The target is a DUF3764 domain-containing protein from Chloroflexota.

Target sequence: MSTIMVINNTVEDYDRWRAIFDSQKDARLEYGIVQKALYQNKAEPNKVIGIFEVEDMARVQAYMKHIEEAGIMDDAGLIDNQATPVNDVS

Starting nanobody, numbered sequentially along the chain: EVQLVESGGGLVQPGGSLRLSCAASGSTLSRKNLAWYRQAPGKGRELVAGITNRGDINYADSVKGRFTISRDNAKNTLYLQMNSLRPEDTAVYYCAFSLFGGFITEENIYWGQGTLVTVSS

Predicted starting complex, target first:
Amino acid sequence: MSTIMVINNTVEDYDRWRAIFDSQKDARLEYGIVQKALYQNKAEPNKVIGIFEVEDMARVQAYMKHIEEAGIMDDAGLIDNQATPVNDVS
Amino acid sequence: EVQLVESGGGLVQPGGSLRLSCAASGSTLSRKNLAWYRQAPGKGRELVAGITNRGDINYADSVKGRFTISRDNAKNTLYLQMNSLRPEDTAVYYCAFSLFGGFITEENIYWGQGTLVTVSS
């Protein structure tokens, strides 16, 4: 059963964050995390919104623990990460 | 390896004060939403105080006005100042941070080992 996650990130520097984010595509896929969309705030370029389809929350948590333990969040300059699972009500 | 180590617990009389510290290694706390939880014997863990990475603070109603949460980003340390302690504050106190700011479950929280606070005459 899949879930849609809305991720709101604030980062120190968009380009630095984006390079590391892009490098993690295959790792996210191995954890069942599929990018559906990625948006950058027009007025605040260091605020990013991601839409992800996730296989299950346990695998998301495992991925997040992995990137924390590996220092990847710090390397990417992640300031704030707000995650919201949502229903599709369309 | 991420480790959270609490200190500052002990035995104190009612009305007394203690200051708890939580030192982190393997993770930078300045980017984290941080919290103190406590667990009294035979009860589940309950939130005591939280501080977001933006500095927003909340407290459980039972500790408002008596406890103060703070952090020192240069020392990578979280604090809980506990004043006017009561016997019902007796518990193991844990520091914690969440991997997510908007969705918190026990599975996405890093926990310290705990420090015991005993309030009795």
């Amino acid at each position: 059963m899949s879930t849609i996650m809305v991720i709101n990130n604030t980062v120190e520097d968009y380009d630095r964050w984006r390079a590391i984010f892009d490098s993690q595509k295959d790792a996210r896929l191995e954890y069942g995390i599929v990018q559906k969309a990625l948006y950058q705030n027009k007025a605040e370029p260091n605020k990013v919104i991601g839409i992800f389809e996730v296989e299950d929350m346990a695998r998301v948590q495992a991925y997040m623990k992995h990137i924390e333990e590996a220092g990847i969040m710090d390397d990417a300059g992640l300031i704030d990460n707000q995650a919201t699972p949502v229903n599709d009500v369309s | 390896e991420v480790q959270l180590v609490e200190s500052g617990g002990g035995l104190v009389q009612p009305g007394g004060s203690l200051r708890l510290s939580c030192a982190a290694s393997g993770s930078t706390l300045s980017r984290k939403n941080l919290a103190w939880y406590r667990q009294a014997p035979g009860k589940g863990r309950e939130l005591v105080a939280g501080i977001t990475n933006r500095g927003d603070i909340n407290y459980a109603d039972s500790v408002k006005g008596r406890f103060t949460i703070s952090r020192d980003n240069a020392k990578n340390t979280l604090y809980l100042q506990m004043n006017s302690l009561r016997p019902e504050d007796t518990a193991v106190y844990y520091c914690a941070f969440s991997l997510f700011g908007g969705f918190i479950t026990e599975e996405n929280i890093y926990w310290g080992q705990g420090t015991l606070v005993t309030v009795s005459s």

All structures and binding outcomes here are computed predictions, and none has been checked by experiment.

Round 1 makes three binder edits, R31Y in CDR1, N53Y in CDR2 and L99Y in CDR3. The starting design has no reliable pose, so the old residues have no contacts to assign. Predicted affinity decreases. A tyrosine in each loop still leaves the placement uncertain, and the starting design remains the parent sequence.

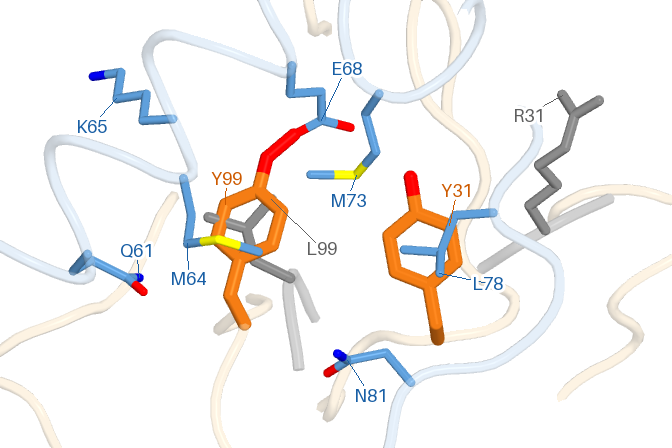
Binder edits L99Y and R31Y near target M64, K65, E68 and L78, with old side chains gray, new ones orange and target residues blue. In every panel, a dashed line is a polar contact in that particular model; the text follows the consensus of the predictions, so the two can differ.

Round 2 tries N33D in CDR1, N58D in CDR2 and F100M in CDR3, again at positions with no defined contacts. Predicted binding is essentially unchanged. This variant does not settle onto the target either, and it is not kept.

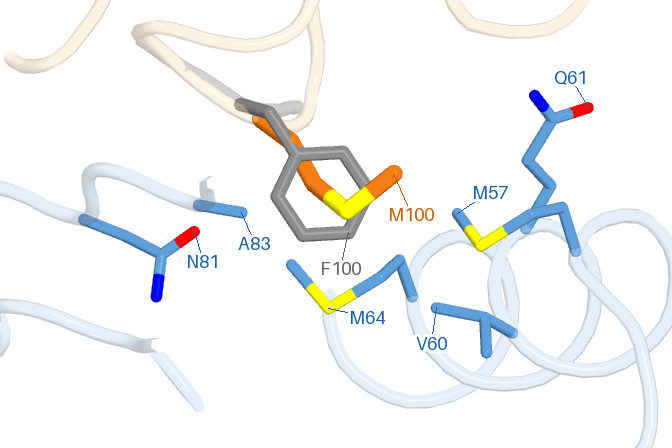
Binder edit F100M beside target M57, V60, M64 and A83.

Round 3 repeats N33D and F100M on the same undocked parent, this time with I109D in CDR3. The result is a predicted gain, and the variant becomes the parent sequence. There is now a pose to read. Binder M100 rests against target V60, M64 and A83, where a flexible, nonpolar side chain suits the greasy surface. Binder D109 hydrogen-bonds to Q61 and lies against Q61 and K65 on a target helix, while D33 has no consistent partner. The comparison with round 2 points toward D109, but N58D is also absent here, so no edit can take sole credit.

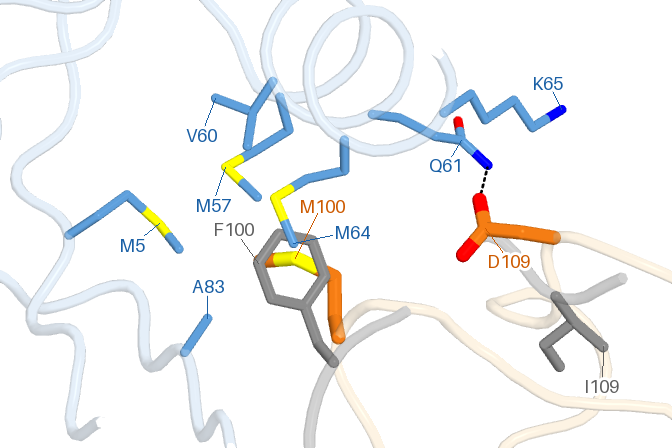
Binder edits F100M and I109D among target V60, Q61, M64, K65 and A83.

Round 4 combines N53L, L99R and D109Q. In the parent, N53 hydrogen-bonds to target D80, L99 sits against target M64, K65 and E68, and D109 engages target Q61 and K65. Predicted affinity decreases sharply, and the pose is no longer well defined. Putting arginine on a methionine patch and removing an acid from beside a lysine are both plausible costs, though this round cannot separate them.

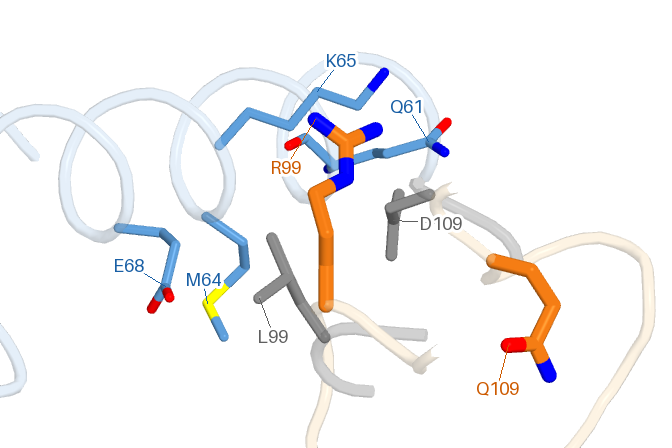
Binder edits L99R and D109Q, overlaid on the parent's pose, with target Q61, M64, K65 and E68.

In round 5 the edits are S27R and R31N in CDR1 and Y110R in CDR3. Binder S27 and Y110 hydrogen-bond to target E68 and E69, respectively. Binder R31 forms a salt bridge with target D74, hydrogen-bonds to the L78 backbone and leans on L78 and I79. This variant is predicted to bind far more weakly and cannot be placed reliably. Arginines near glutamates look attractive on paper, but they may be too long to reproduce the original hydrogen bonds.

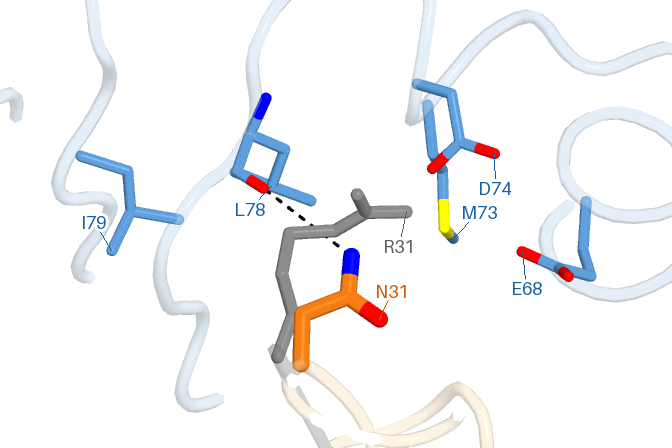
Binder edit R31N near target D74, L78 and I79.

Round 6 makes the single edit N53V, replacing the CDR2 asparagine that hydrogen-bonds to target D80. Predicted binding is greatly improved, and this becomes the parent sequence. Valine simply packs against D80, but more happens in CDR3. The L99 backbone now hydrogen-bonds to target N81, and the M100 backbone pairs with that of target A83. The likely explanation is that a compact, branched residue lets the binder seat better along the target strand. That seems to outweigh both the lost hydrogen bond and a new like-charge approach between binder R54 and target K47.

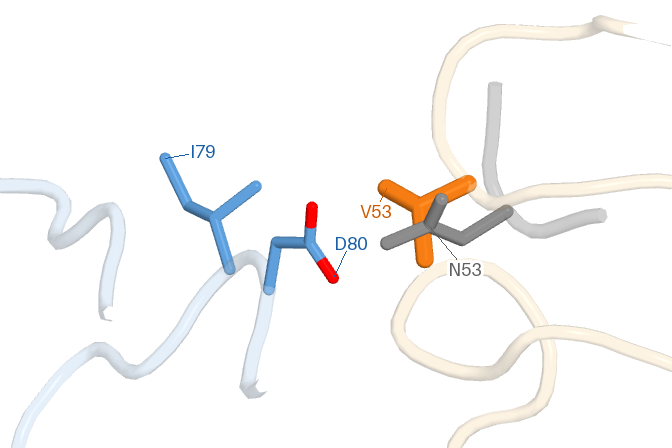
Binder edit N53V next to target I79 and D80.

Round 7 tests D109L. The aspartate hydrogen-bonds to target Q61, packs on K65 and shares a backbone hydrogen bond with that lysine. The edit is predicted to be strongly deleterious. Leucine only grazes Q61, and the rest of the binder shifts. V2 reaches target E69 and G101 gains backbone bonds to target N81 and A83, but V53 leaves target D80, and D33 loses a hydrogen bond that it makes to target Q82 in the parent. Leucine is close to aspartate in size and shape, so the loss probably reflects the missing carboxylate.

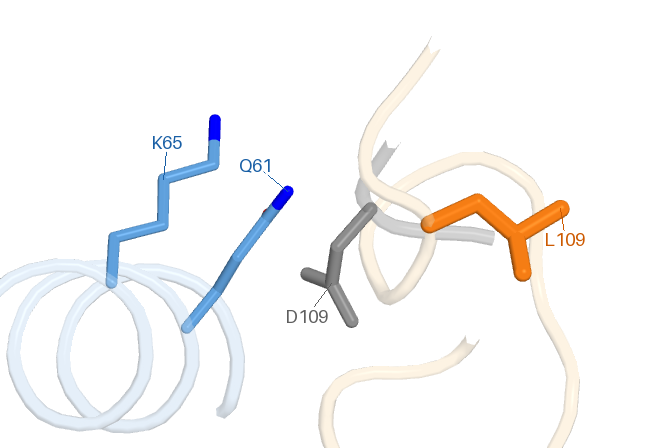
Binder edit D109L facing target Q61 and K65.

Round 8 changes CDR3 with E107P, D109G and Y110M. Binder E107 only brushes target Q61, D109 holds Q61 and K65, and Y110 lies on K65 while hydrogen-bonding to E69. Predicted affinity decreases. P107 and G109 have no lasting contacts, and M110 hardly reaches K65. Elsewhere, binder R31 gives up target E12 and L78 and gains a salt bridge to E68, while L99 comes off E68. Losing the polar groups at 109 and 110 together plausibly loosens the grip on the helix, although the proline may contribute too.

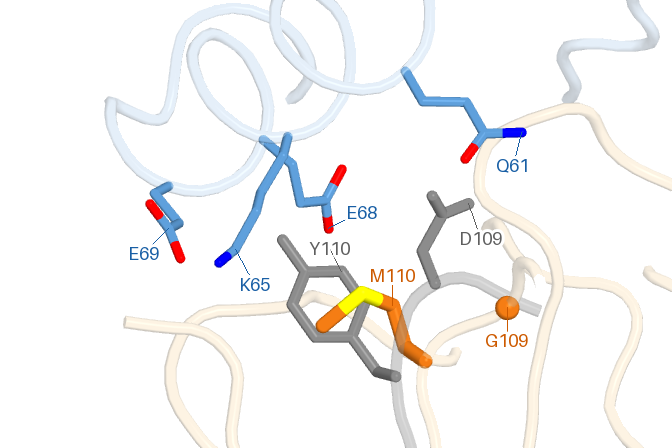
Binder edits Y110M and D109G with target Q61, K65, E68 and E69.

Round 9 brings G101Y, G102N and D109Y, all in CDR3. The glycines make only glancing contact with the target strand, G101 at N81 and Q82 and G102 at Q82, while D109 is bonded to Q61 and K65. There is a large predicted loss, with no dependable pose. Round 7 shows that replacing D109 can be costly in itself, so this says little about the glycines individually.

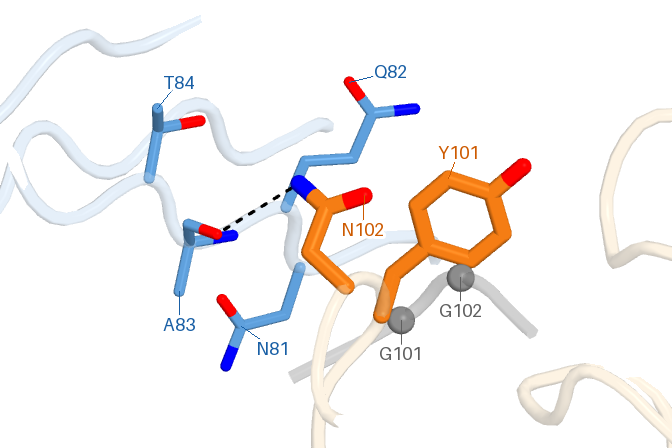
Binder edits G101Y and G102N along target N81, Q82, A83 and T84.

Round 10 makes G101S alone, at the glycine that skims target N81 and Q82. Predicted binding is greatly reduced. The new contacts look appealing, since S101 pairs its backbone with target N81 and A83 and packs on Q82, and Y110 packs on target E69. However, binder D33 loses its hydrogen bond to Q82, which now bonds to binder R54. The contacts do not fully explain so large a drop. Glycine may allow a loop conformation that a side chain disturbs.

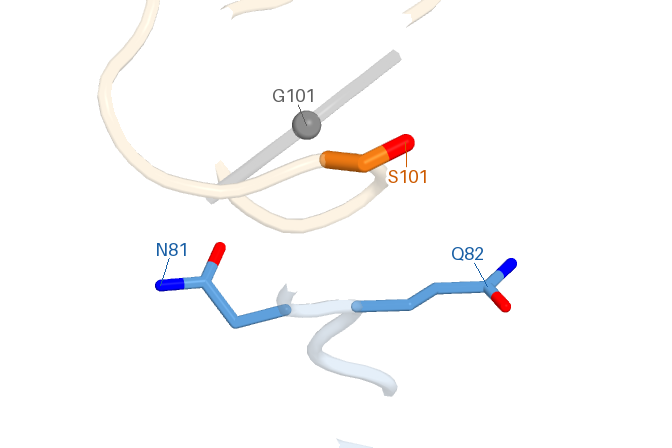
Binder edit G101S beside target N81 and Q82.

Round 11 tries R31T. In the parent, this CDR1 arginine forms salt bridges with target E12 and D74 and hydrogen-bonds to the L78 backbone. Predicted affinity increases, and the variant is the new parent sequence. Threonine gives up all those polar contacts and just packs on target I79. Exposed salt bridges are often worth little once desolvation and the ordering of a long side chain are paid for, so a short residue that fits against I79 may be the better trade.

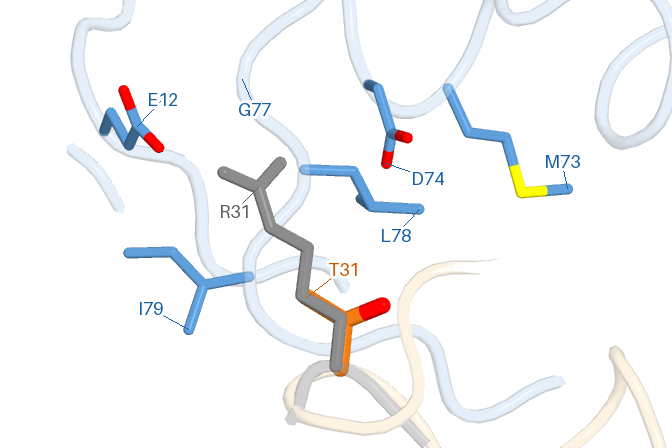
Binder edit R31T near target E12, D74, L78 and I79.

Round 12 makes I57T, at a CDR2 position with no persistent target contact. The edit is predicted to be neutral. Threonine stays clear of the target as well, which likely explains the indifference, and the parent keeps I57.

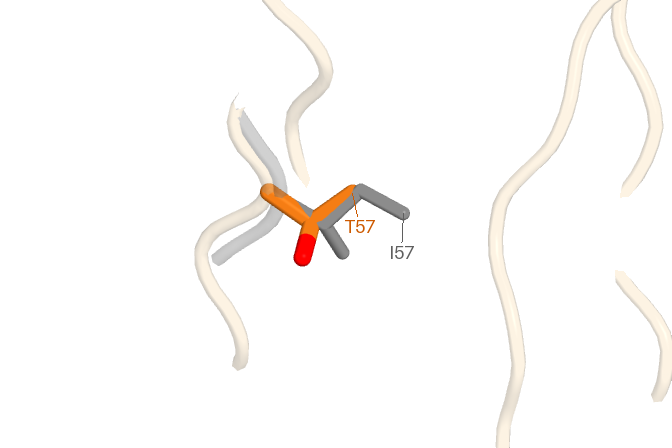
Binder edit I57T, with no target residue near enough to be drawn.

Round 13 tests T31V, swapping hydroxyl for methyl on the residue that rests against target I79. The variant is predicted to bind much more weakly. Valine still packs on I79, and binder Y110 even adds packing with target E68 and E69, so the contacts do not account for the result. Perhaps the threonine hydroxyl helps shape CDR1 or stays favorably hydrated at the edge of the interface.

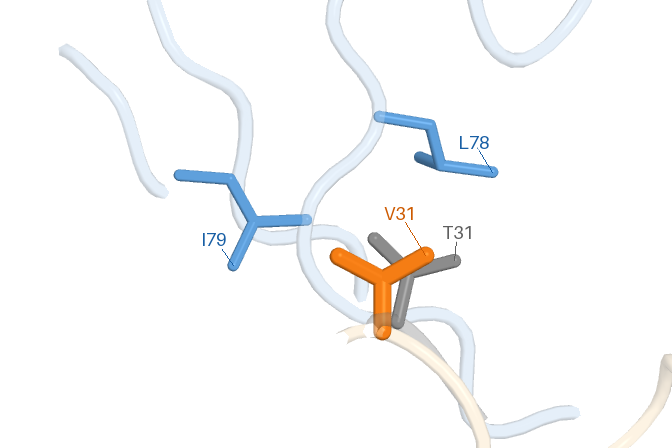
Binder edit T31V next to target L78 and I79.

Round 14 makes T28N in CDR1, where the threonine hydrogen-bonds to target D74. Predicted binding is about the same. Asparagine has only slight contact with target E68 and D74, which suggests that the original hydrogen bond contributes little. The parent retains T28.

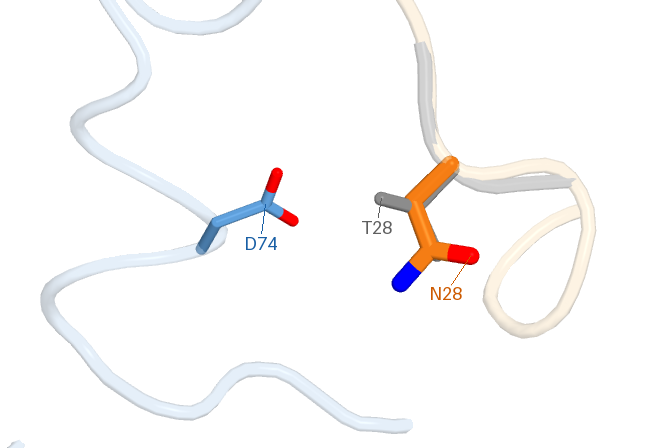
Binder edit T28N facing target D74.

Round 15 combines G26D, L99M and E107D. Binder G26 and E107 are marginal contacts, near target E68 and Q61 respectively, whereas L99 packs on M64, K65 and E68 and bonds through its backbone to N81. The outcome is a large predicted loss, and no convincing pose remains. An aspartate near target E68 could be repelled, and methionine may fill the leucine site less well, but neither idea is tested alone.

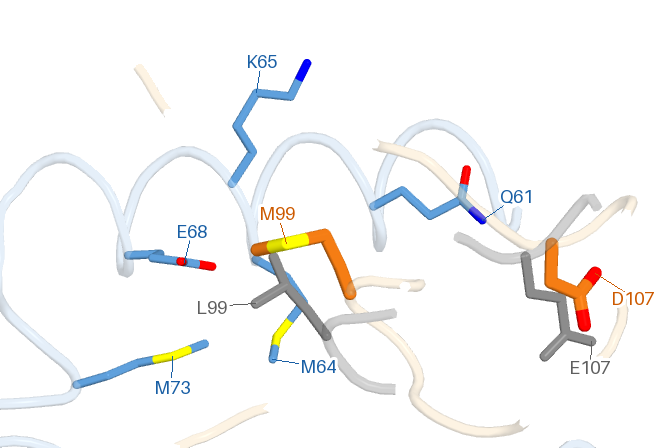
Binder edits L99M and E107D with target Q61, M64, K65, E68 and M73.

Round 16 edits CDR3 with L99V, G101R and G102Q. The leucine links the target helix to N81 on the strand, and the glycines lightly touch that strand around Q82. Predicted affinity decreases steeply. V99 packs on target M64, E68 and M73 but lacks the K65 contact and the N81 bond. R101 forms a salt bridge with target D80 and packs on Q82, while Q102 finds no stable partner. Binder M100 loses its backbone pairing with A83, and D33 loses its bond to Q82. A new salt bridge seems to be poor compensation for disturbing the loop's fit along the strand.

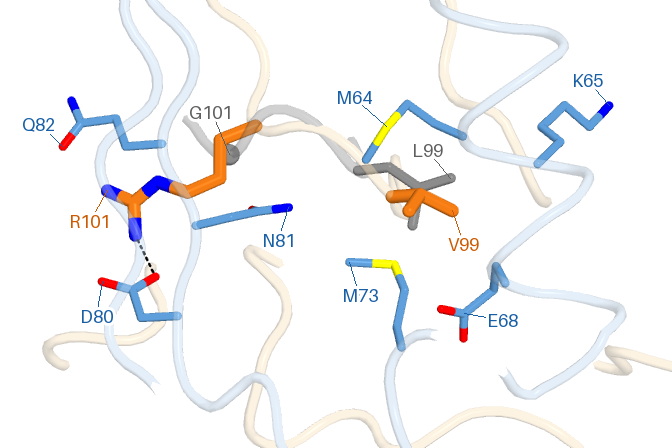
Binder edits L99V and G101R among target M64, E68, M73, D80 and Q82.

Round 17 makes T31N, D33Y and Y110F. Binder T31 packs on target I79, D33 hydrogen-bonds to Q82 while sitting near the like-charged D80, and Y110 contacts K65 and E69. The set is predicted to be strongly deleterious, leaving the binder without a clear placement. Any relief from removing the acid near D80 is apparently outweighed, perhaps by the bulk of Y33 or by the changes at the other two positions.

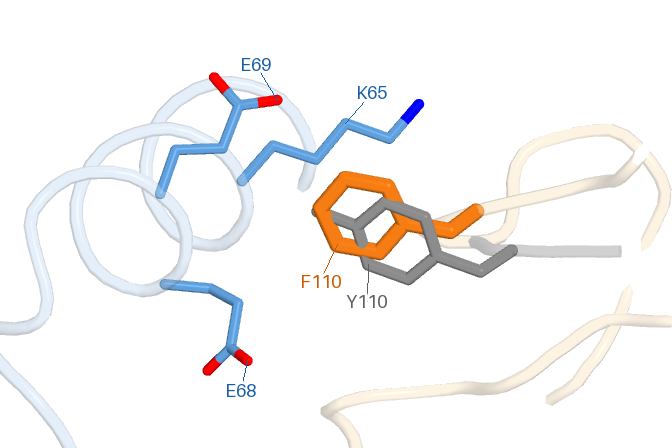
Binder edit Y110F near target K65, E68 and E69.

Round 18 tries G102S, at the glycine that just reaches target Q82. Predicted binding is reduced, even though S102 gains a backbone hydrogen bond to Q82. As at position 101, the contacts offer no clear explanation, and the loop may simply need glycine's conformational freedom.

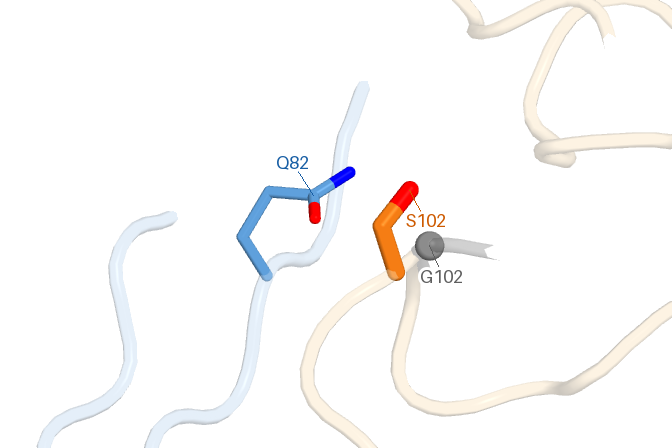
Binder edit G102S beside target Q82.

Round 19 makes Y110F by itself. The tyrosine ring lies on target K65 and its hydroxyl bonds to E69. This variant is predicted to bind more weakly. Phenylalanine keeps the K65 packing but cannot make the hydrogen bond, so the hydroxyl likely earns its place. The pose survives here, which suggests that the collapse in round 17 also involves T31N, D33Y or both.

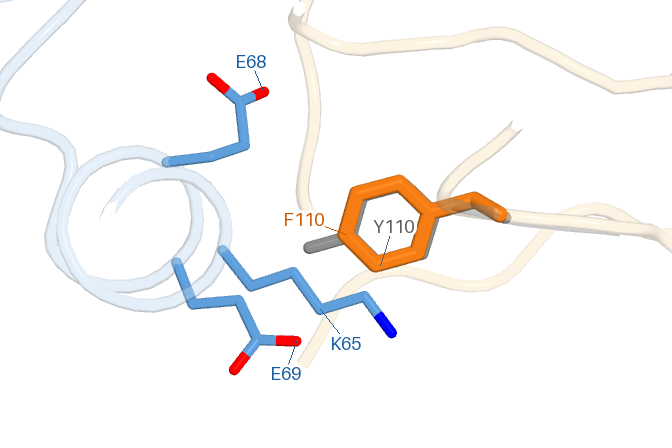
Binder edit Y110F with target K65, E68 and E69.

The best design overall is the parent from round 11, carrying R31T, N33D, N53V, F100M and I109D. It has a confidently modelled interface and is predicted to bind far more tightly than the starting nanobody.

Final sequence: EVQLVESGGGLVQPGGSLRLSCAASGSTLSTKDLAWYRQAPGKGRELVAGITVRGDINYADSVKGRFTISRDNAKNTLYLQMNSLRPEDTAVYYCAFSLMGGFITEENDYWGQGTLVTVSS

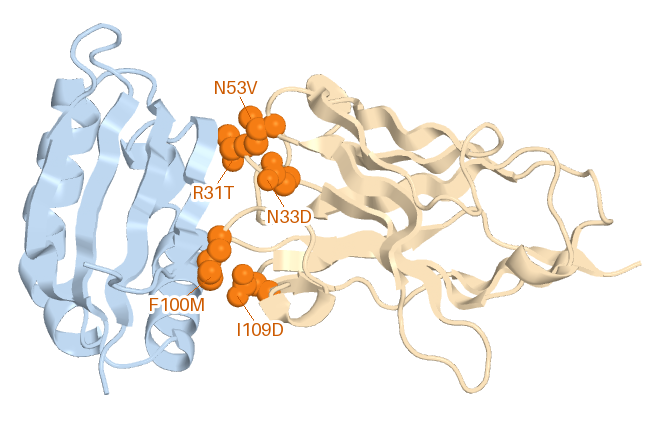
The whole final complex, with the target pale blue, the binder pale orange and side chains that differ from the start as orange spheres.

The predictions favor a binder that spans the target's helical face from M57 to E69 and the strand from I79 to A83. At the center they favor nonpolar CDR3 residues, with L99 against target M64, K65 and E68, and M100 against M57 and A83. Both also hydrogen-bond to the strand through their backbones, although neither side chain is tested alone. On the helix, the preferred partners are an aspartate at binder 109 for Q61 and K65, and a tyrosine at 110 whose ring covers K65 and whose hydroxyl reaches E69.

Along the strand, compact side chains do best, with valine at binder 53 against D80 and specifically threonine at 31 against I79. Binder D33 bonds to Q82 despite the nearby D80, and S27 and K32 give target E68 a hydrogen bond and a salt bridge. Binder positions 28 and 57 tolerate the substitutions tried.

The predictions argue against a hydrophobic residue at 109, against removing the hydroxyl at 31 or 110, and against adding side chains to G101 or G102. They also discourage choosing edits for their extra salt bridges or hydrogen bonds alone, since both single edits that improve predicted binding give up a polar contact for a small side chain that packs.